The target was a bacterial tRNA(Met) cytidine acetate ligase, possibly a single domain of it. Its site consisted of helices and loops in which acidic and basic side chains surrounded exposed methionine and tyrosine residues.

Target sequence: MKSIGIVCEYNPFHNGHIYHINKIKEMFPDSIIILVMSGNFTQRGDASIINKWNKTKIALNHNIDLVIELPFIFTNQSADTFAFGACSILNHLKVDYLVFGSESDNIDYIKNIVNIEDDKKYQEKVKELLDNGINYPTALSKALKDFNINLSDSSNDLLGISYVKALKKLNSKITPITIKRTNNYNDKTLTKYITSATSIRENINKRSIKKYVPKDTYKCLKEKKYFIEDYYPLLKYKIMSEINDLNKYNDVNEGIENRIKKVIYESNSYDELIMNIKSKRYTYSKIKRILLNILVGFTKEDKEKNKEINYIRVLGFNKNGKNYLNKIKKECTIPIYTNFNKNLEYELKVTSIYDESLIKEEIKNIIICD

Starting binder, a 65-residue minibinder: MSDEDDFAGMDAEEREEIVRIFRRYMEANSGKKSYEKTVRFLRRAFSGRFREKLLRILREFFRRR

The predicted pose of the binder on its target:
């Protein structure tokens, strides 16, 4: 029986994720699927549209056997740090494969790009671009163009590069495997009504989204939805109340706190604040992550104390997932938590900010399905 | 150093999200922001072909008013 690791945010879980899971089962018919899932906030600094406990139930209803939380501290990070946290969890759980969607569907191409990052000519080009004052992601992408590599329309390949880098850094035995990912319908009977999570969120008030998600996702979306923009009153209060101390928060560097200070009083919405902060030095996603760090209270000290995955937090499992955990406990060198405890207080804080009514769920036992 | 292509630092999903936010920003601030002030903002915040796309959206917004 092969163990298959996947990493997803499910924002929300949709028919494309079902397609991906079905492809995994075709490749590995007798496999167990282990998901490392972002919780109530996302890598790009958004609130998850469906809370993590409901996402866990949905995942378990759709052939995921074991759901592990990616801690907030590893989620609201660069793609490389996000990938490192997720791969570190999978590595501790000793999964056989990491499967991810890929536009190129060519693992050797992805591995080649990872090797290019060690190339002296590449590194020199990146340094030259940074010295000219452009942001780091832009510098990396421009330097890759000198090697005839353009990833601007290849977001899954960009994340795949981060996964392969993480596995290399961990000296992991996990084998990375790609599944072809396109926005096109390739099999009208199996891929009909597939669209992106972003498109679903953009069209959330349209009845047509019902076709693109399974019934349990749709039910959750009708009950309660979460949008980062709705936290703006709390964010603005936090910024104003700590106006001279914002530099303590993770990624608040290089004077962005002075820009925030300059614009906060005139910014009357989350969108307005972001646009008033935006400059060539900071990518849009970086600004969103910084604002989320301020909202949640994620400090530089928190990051420094938590550079490594030090525990495995189980959100839920079915019978197969439980059996896997019982087997791996003897080999796992860090604790595996199935019950709330003091070491999860950081995640309780994050949940309380996301939705205070979910504090009880955060303290409850994990989700168990048959 | 020539104009950077902001596309190099953004994937297609991020670019689409920024366009949508920019449209909402313009709609929410209609009558409050001058064309010239918004052009200065776009030149400060963006470059290359993506900036030109946002400038086209801005010109269309103001032509309809």
């Amino acid at each position: 029986m092969k163990s298959i690791g996947i990493v997803c945010e499910y924002n929300p879980f949709h028919n494309g994720h079902i397609y991906h899971i079905n492809k995994i089962k075709e490749m590995f018919p007798d496999s167990i699927i282990i998901l490392v899932m972002s919780g109530n906030f996302t890598q790009r600094g958004d609130a998850s549209i469906i809370n993590k406990w409901n996402k866990t139930k949905i995942a378990l209803n759709h052939n995921i056997d074991l759901v592990i939380e990616l801690p907030f501290i590893f989620t609201n990070q660069s793609a490389d740090t996000f990938a490192f946290g997720a791969c570190s969890i999978l590595n501790h759980l000793k999964v056989d494969y990491l499967v991810f969607g890929s536009e190129s569907d060519n693992i050797d191409y992805i591995k080649n790009i990872v090797n290019i990052e060690d190339d002296k000519k590449y590194q020199e080009k990146v340094k030259e671009l940074l010295d000219n004052g452009i942001n780091y992601p832009t510098a990396l992408s421009k330097a890759l163009k000198d090697f005839n590599i353009n990833l601007s329309d290849s977001s899954n390949d960009l994340l795949g590069i981060s996964y392969v880098k993480a596995l290399k850094k961990l000296n992991s035995k996990i084998t990375p495997i790609t599944i072809k990912r396109t926005n096109n319908y390739n099999d009208k009977t199996l891929t009909k009504y597939i669209t992106s999570a972003t498109s679903i969120r953009e069209n959330i008030n349209k009845r047509s989204i019902k076709k693109y998600v399974p019934k349990d996702t749709y039910k959750c979306l009708k009950e309660k939805k979460y949008f980062i923009e709705d936290y703006y009153p709390l964010l603005k209060y936090k910024i104003m109340s700590e106006i001279n101390d914002l530099n303590k928060y993770n990624d608040v560097n290089e004077g962005i706190e002075n820009r925030i200070k300059k614009v906060i009083y005139e910014s009357n919405s989350y969108d307005e604040l972001i646009m008033n902060i935006k400059s060539k030095r900071y990518t849009y996603s970086k600004i969103k992550r910084i604002l989320l760090n301020i909202l949640v209270g994620f400090t530089k000290e928190d990051k420094e104390k938590n550079k490594e995955i030090n525990y495995i937090r189980v959100l839920g499992f079915n019978k197969n997932g439980k059996n896997y955990l019982n087997k791996i406990k003897k080999e796992c060198t860090i604790p595996i938590y199935t019950n709330f405890n003091k070491n999860l207080e950081y995640e309780l804080k994050v949940t309380s900010i996301y939705d205070e009514s979910l504090i009880k769920e955060e303290i409850k036992n994990i989700i168990i399905c048959d | 150093m020539s104009d950077e292509d902001d596309f190099a630092g953004m994937d297609a999903e991020e670019r689409e999200e920024i366009v949508r936010i920019f449209r909402r920003y313009m709609e929410a601030n209609s009558g409050k922001k001058s064309y010239e002030k918004t052009v200065r903002f776009l030149r400060r915040a963006f470059s290359g072909r993506f900036r030109e796309k946002l400038l086209r959206i801005l010109r269309e917004f103001f032509r309809r008013r």

All structures and outcomes described here were computed, and none was measured experimentally.

Initially, the binder's first helix lay across target Asp271, Met275 and Tyr284, its second reached target Lys278 and Lys280, and its N-terminal loop rested near target Thr138. Each mutant was built on, and compared with, the best design so far, termed the incumbent.

## Mutant 1

Gly9Gln + Glu14Leu reduced predicted binding. Binder Gly9 had only grazed the target, whereas Glu14, in the first helix, had hydrogen-bonded to target Ser285 and leaned on Tyr284. Leucine cannot form side-chain hydrogen bonds, a possible cost, but the mutant could not be placed reliably.

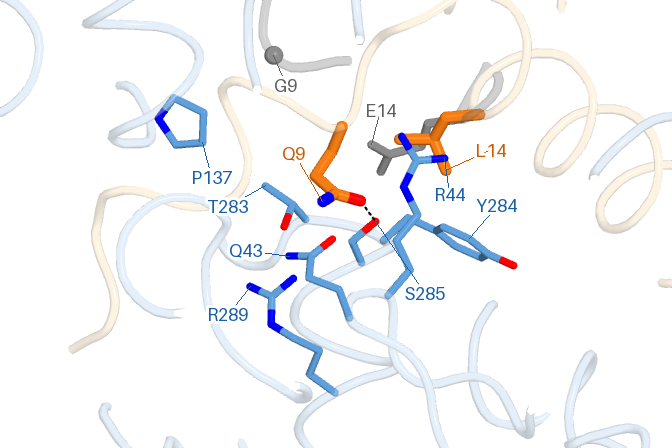
Glu14Leu and Gly9Gln near target Pro137, Tyr284 and Ser285, with old side chains gray, new ones orange and target residues blue. In every panel, a dashed line is a polar contact in that particular model; only those that persist from model to model count as bonds in the text.

## Mutant 2

Gly9Asn + Asp11Thr + Asn29Arg ranked lower. Binder Gly9 and Asn29 had been marginal contacts, but Asp11, in the loop, had formed a salt bridge with target Arg44. Losing that charge may have mattered, although no dependable binding geometry emerged.

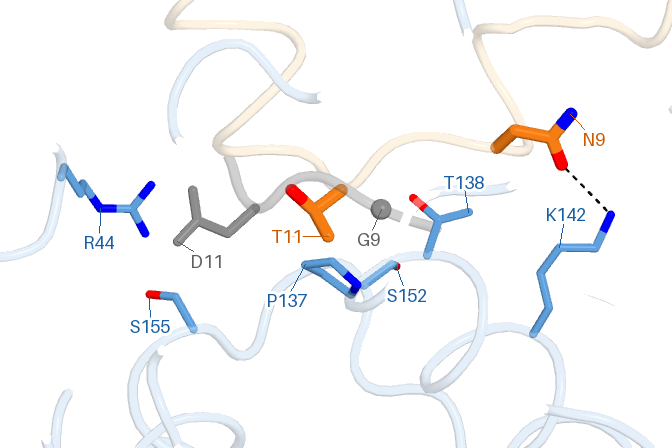
Asp11Thr and Gly9Asn near target Arg44, Thr138 and Ser155.

## Mutant 3

Phe7His + Ile18Val + Ala45Leu came out behind in the prediction. Binder Phe7 had brushed target Ser152, Ile18 had rested on target Tyr284, and Ala45 had met target Lys278. Valine might have covered the tyrosine less well, or leucine crowded the lysine; the placement was too uncertain to tell.

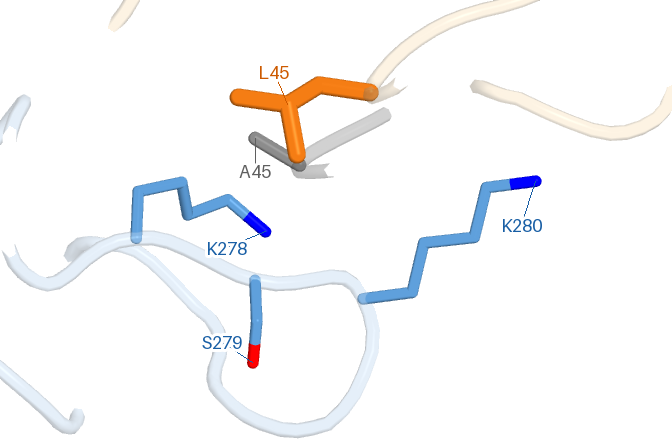
Ala45Leu beside target Lys278, Ser279 and Lys280.

## Mutant 4

Ile21Arg + Phe41Leu was predicted to strengthen binding greatly. Binder Ile21, in the first helix, had lain against target Asp271, Met275 and Tyr284. Arginine still packed against Asp271 and Tyr284, reached Tyr270, and formed salt bridges with target Asp46, Glu229 and Asp271, despite the nearby Lys288. Binder Leu41 retained phenylalanine's contact with target Met275.

Matching a long, positive side chain to an acidic pocket was the likeliest explanation, though neither mutation was tested alone. Both were carried forward.

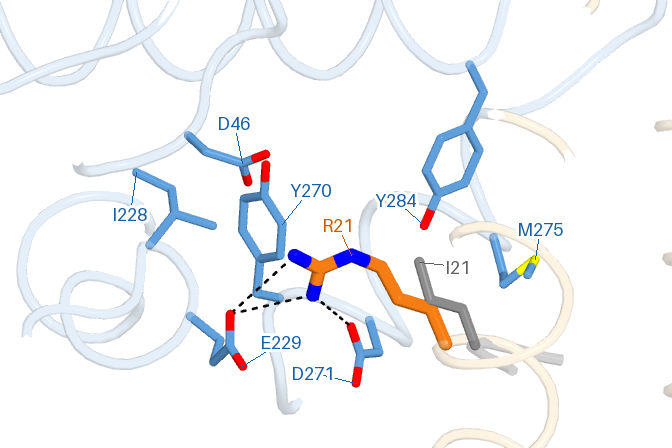
Ile21Arg among target Asp46, Glu229, Asp271 and Tyr284.

## Mutant 5

With Arg20Lys + Asn29Arg + Ala45Glu, predicted binding was sharply reduced, and no trustworthy complex was obtained. Binder Arg20 had paired with target Glu202, and Asn29 had hydrogen-bonded to target Glu272. Glutamate at position 45 might have suited the neighbouring target lysines in charge, yet, like leucine earlier, it may have been too bulky.

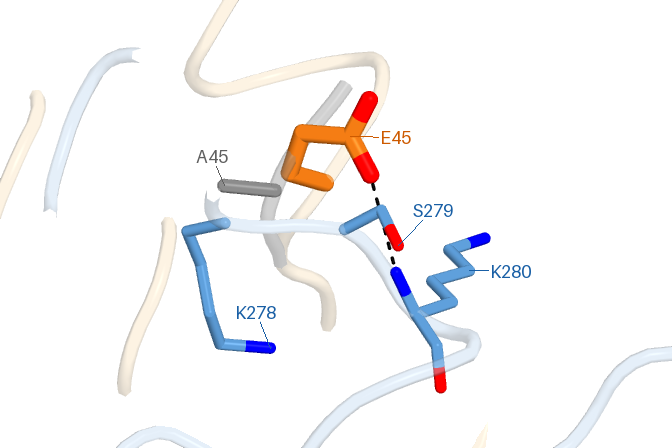
Ala45Glu beside target Lys278 and Lys280.

## Mutant 6

Ile18Leu + Phe62Trp ranked higher. Binder residue 18 packed against target Tyr284 before and after, while residue 62, in the third helix, stayed clear of the target. Binder Glu17 regained a hydrogen bond to that tyrosine, but other polar contacts lapsed. Leucine's greater helix propensity may have helped, as the contacts offered no clear explanation. This mutant became the incumbent.

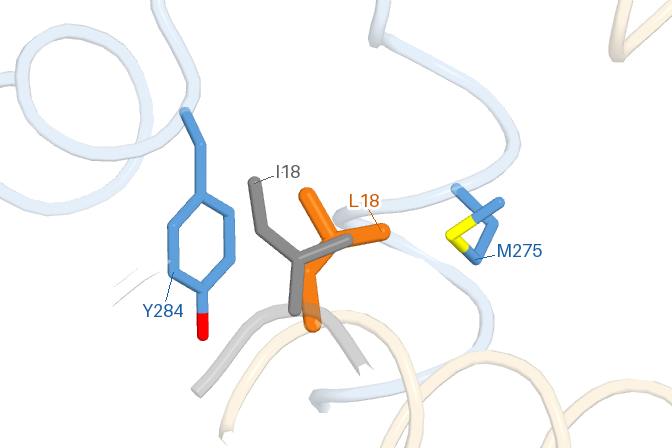
Ile18Leu near target Met275 and Tyr284.

## Mutant 7

Ala8Tyr + Gly9Tyr + Glu13Ser left predicted binding essentially unchanged. The binder's loop gave up backbone hydrogen bonds to target Thr138, while Tyr8 settled against target Ser152 and Tyr9 against target Pro137, Thr138 and Thr283. Binder Ser13 still touched target Thr198 but lacked glutamate's hydrogen bond. Gains and losses apparently balanced, and the incumbent was kept.

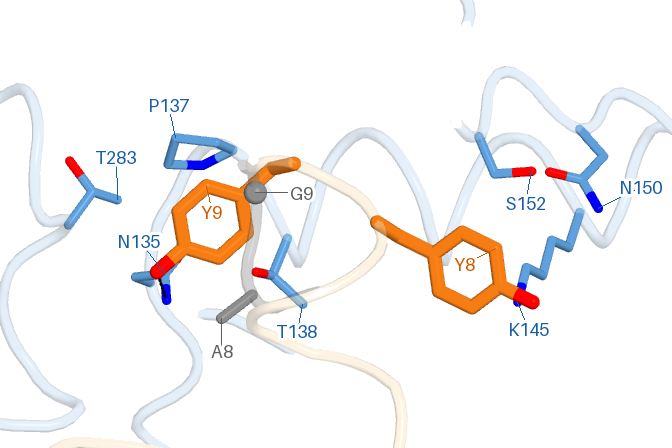
Gly9Tyr and Ala8Tyr near target Pro137, Thr138, Ser152 and Thr283.

## Mutant 8

Asp3Gly + Ala45Trp was predicted to impair binding severely, leaving the binder's position unresolved. Binder Asp3 had scarcely reached target Lys142, whereas Ala45 had sat against target Lys278 and hydrogen-bonded to it through its own backbone. So close an approach probably left little room for tryptophan.

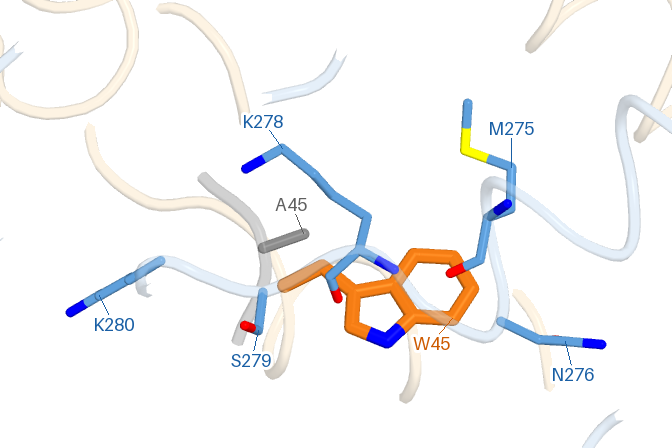
Ala45Trp near target Met275, Lys278 and Lys280.

## Mutant 9

Phe22Ile + Arg44Tyr ranked far lower. Binder Phe22 had packed against target Met275. Binder Arg44, in the second helix, had hydrogen-bonded to the backbone of target Met275, Asn276 and Lys278, a network that tyrosine's hydroxyl would be unlikely to reproduce. Either loss could have contributed, and no reliable arrangement was found.

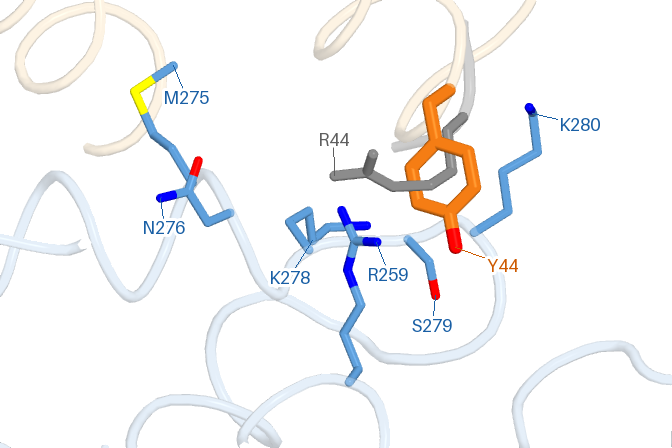
Arg44Tyr near target Arg259, Met275, Asn276 and Lys278.

## Mutant 10

Glu4Ser + Arg24Lys + Phe46Leu fell far behind in the prediction. Binder residue 4 made no lasting contact in either form. Binder Arg24 had packed and paired with target Asp271, whereas lysine paired with Glu229 instead. Binder Phe46 had covered target Met275 and Lys278, but leucine only skimmed the surface. Conserving charge and hydrophobicity thus seemed insufficient without matching shape.

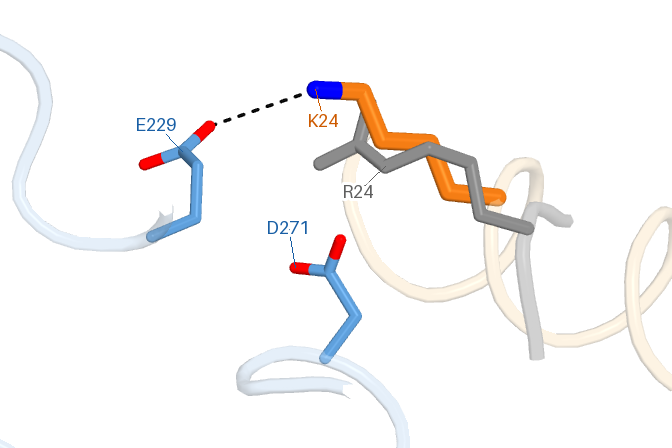
Arg24Lys near target Glu229 and Asp271.

## Mutant 11

Glu17Asp + Tyr25Phe ranked about level with the incumbent, which was retained. The shorter acid at binder position 17 preserved the bonds to target Tyr284 and Lys288 and no longer approached the like-charged Glu202. Binder Phe25 still packed against target Glu272 and Met275, but lost tyrosine's hydrogen bond to Asn276, suggesting that the ring mattered more than its hydroxyl.

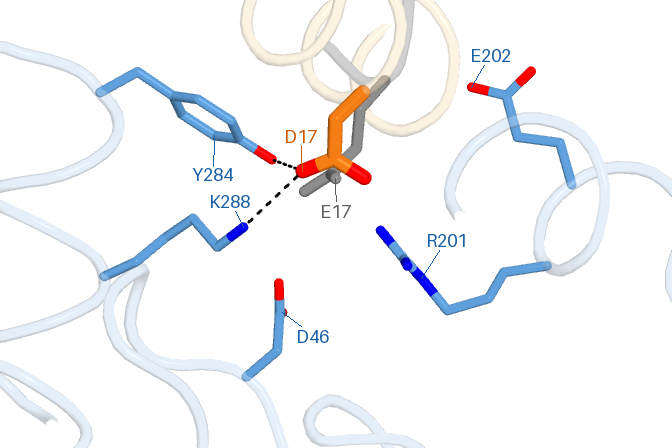
Glu17Asp among target Asp46, Glu202, Tyr284 and Lys288.

## Mutant 12

For Ala8Glu + Glu17Asp + Thr38Phe, predicted binding was improved. Binder Asp17 behaved as in the previous mutant, Glu8 lost alanine's backbone bond to target Thr138, and residue 38 remained off the interface. Elsewhere, binder Phe7 and Ala12 engaged target Asp153, and binder Glu13 moved from target Thr198 to Ser155.

Since Glu17Asp had brought no net gain alongside Tyr25Phe, this resettling around the loop may have been responsible. All three mutations were carried forward.

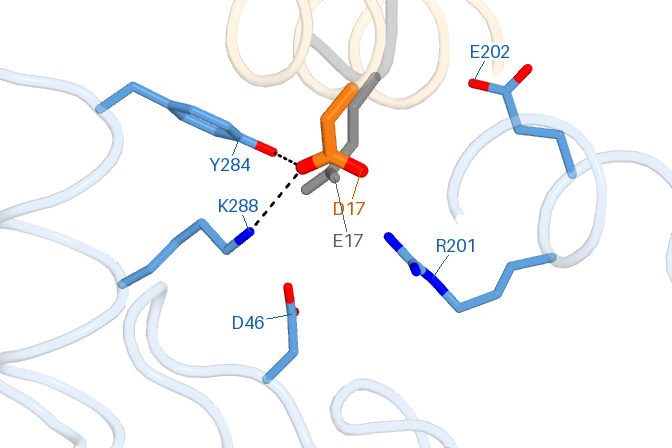
Glu17Asp near target Glu202, Tyr284 and Lys288.

## Mutant 13

Glu14Tyr + Glu16Thr + Leu41Trp was predicted to weaken binding. Binder Tyr14 packed against the target but forfeited glutamate's salt bridge with target Arg44 and hydrogen bond to Ser285. Binder Thr16 gained packing against target Thr198 and Glu202, and Trp41 added a hydrogen bond to the backbone of target Met275. These additions apparently did not offset the missing acid and the loss of the recently gained contacts with target Asp153 and Ser155.

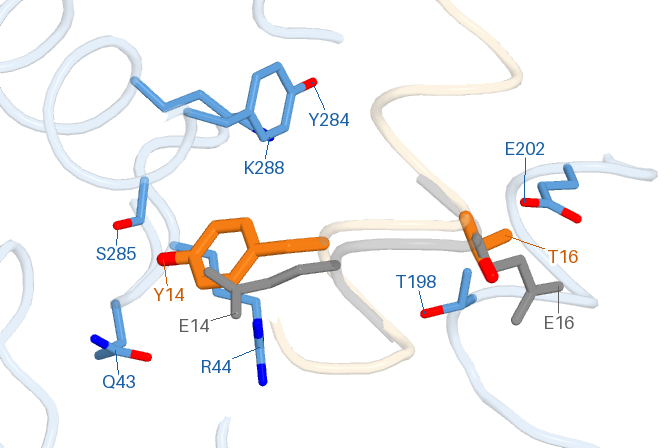
Glu14Tyr and Glu16Thr near target Arg44, Thr198, Glu202 and Ser285.

## Mutant 14

Phe7Tyr + Arg21Glu came out far behind in the prediction. Binder Tyr7 left the target loop from Leu151 to Asp153, where phenylalanine had rested. Binder Glu21 gained a salt bridge with target Lys288, but faced like charges on Asp46, Glu229 and Asp271 and lost much of arginine's packing. Together with mutant 4, this suggested that the pocket preferred positive charge.

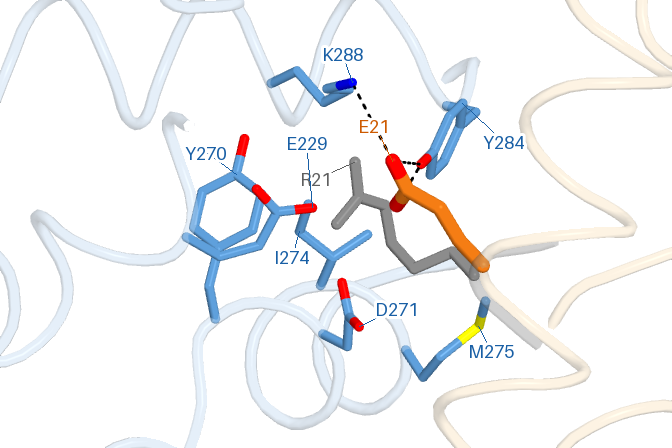
Arg21Glu among target Glu229, Asp271, Tyr284 and Lys288.

## Mutant 15

Arg20Glu + Asn29Ala ranked lower. At binder position 20, a salt bridge with target Glu202 gave way to a presumably repulsive pairing of acids. Binder Ala29 lost asparagine's packing and hydrogen bond with target Glu272, and the contacts gained in mutant 12 again lapsed.

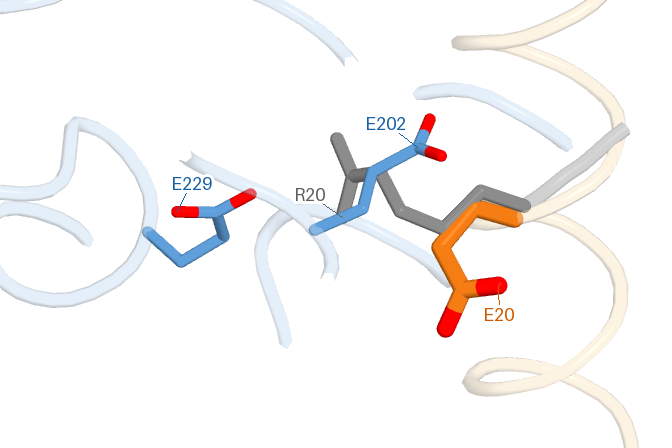
Arg20Glu near target Glu202 and Glu229.

## Overall design and site preferences

Mutant 12 was the best design, ranking far above the start with a confidently modelled interface. It carried Ala8Glu + Glu17Asp + Ile18Leu + Ile21Arg + Thr38Phe + Phe41Leu + Phe62Trp.

Final sequence: MSDEDDFEGMDAEEREDLVRRFRRYMEANSGKKSYEKFVRLLRRAFSGRFREKLLRILREFWRRR

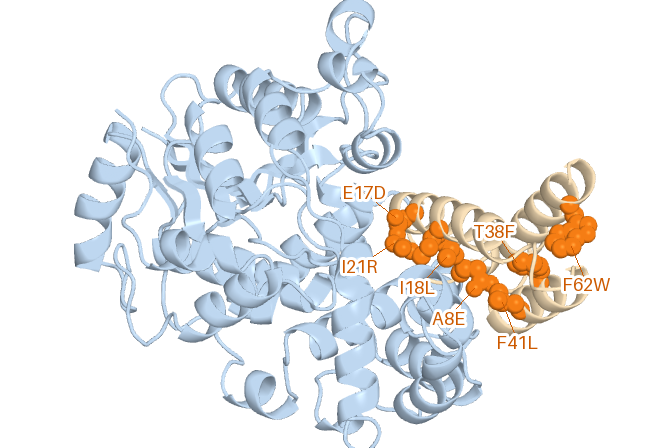
The final complex, with the target pale blue, the binder pale orange and side chains differing from the start as orange spheres.

Because mutations always came in groups, single-position preferences remained inferences. The predictions favored a first helix matched to the target's charges: arginine at binder position 21, supported by arginines at 20 and 24, facing target Glu202, Glu229 and Asp271. Acids were favored at binder positions 11 and 14, near target Arg44, and at 17, near target Lys288.

Around target Met275 and Tyr284, they favored leucine at binder positions 18 and 41, phenylalanine at 22 and 46, and an aromatic ring at 25. Binder Arg44 and a small Ala45 appeared to secure the target segment from Met275 to Lys280, while the N-terminal loop tolerated more change. The predictions argued against acids at binder positions 20 and 21, removal of the acids at 11 and 14, replacement of Arg44, and larger side chains at 45.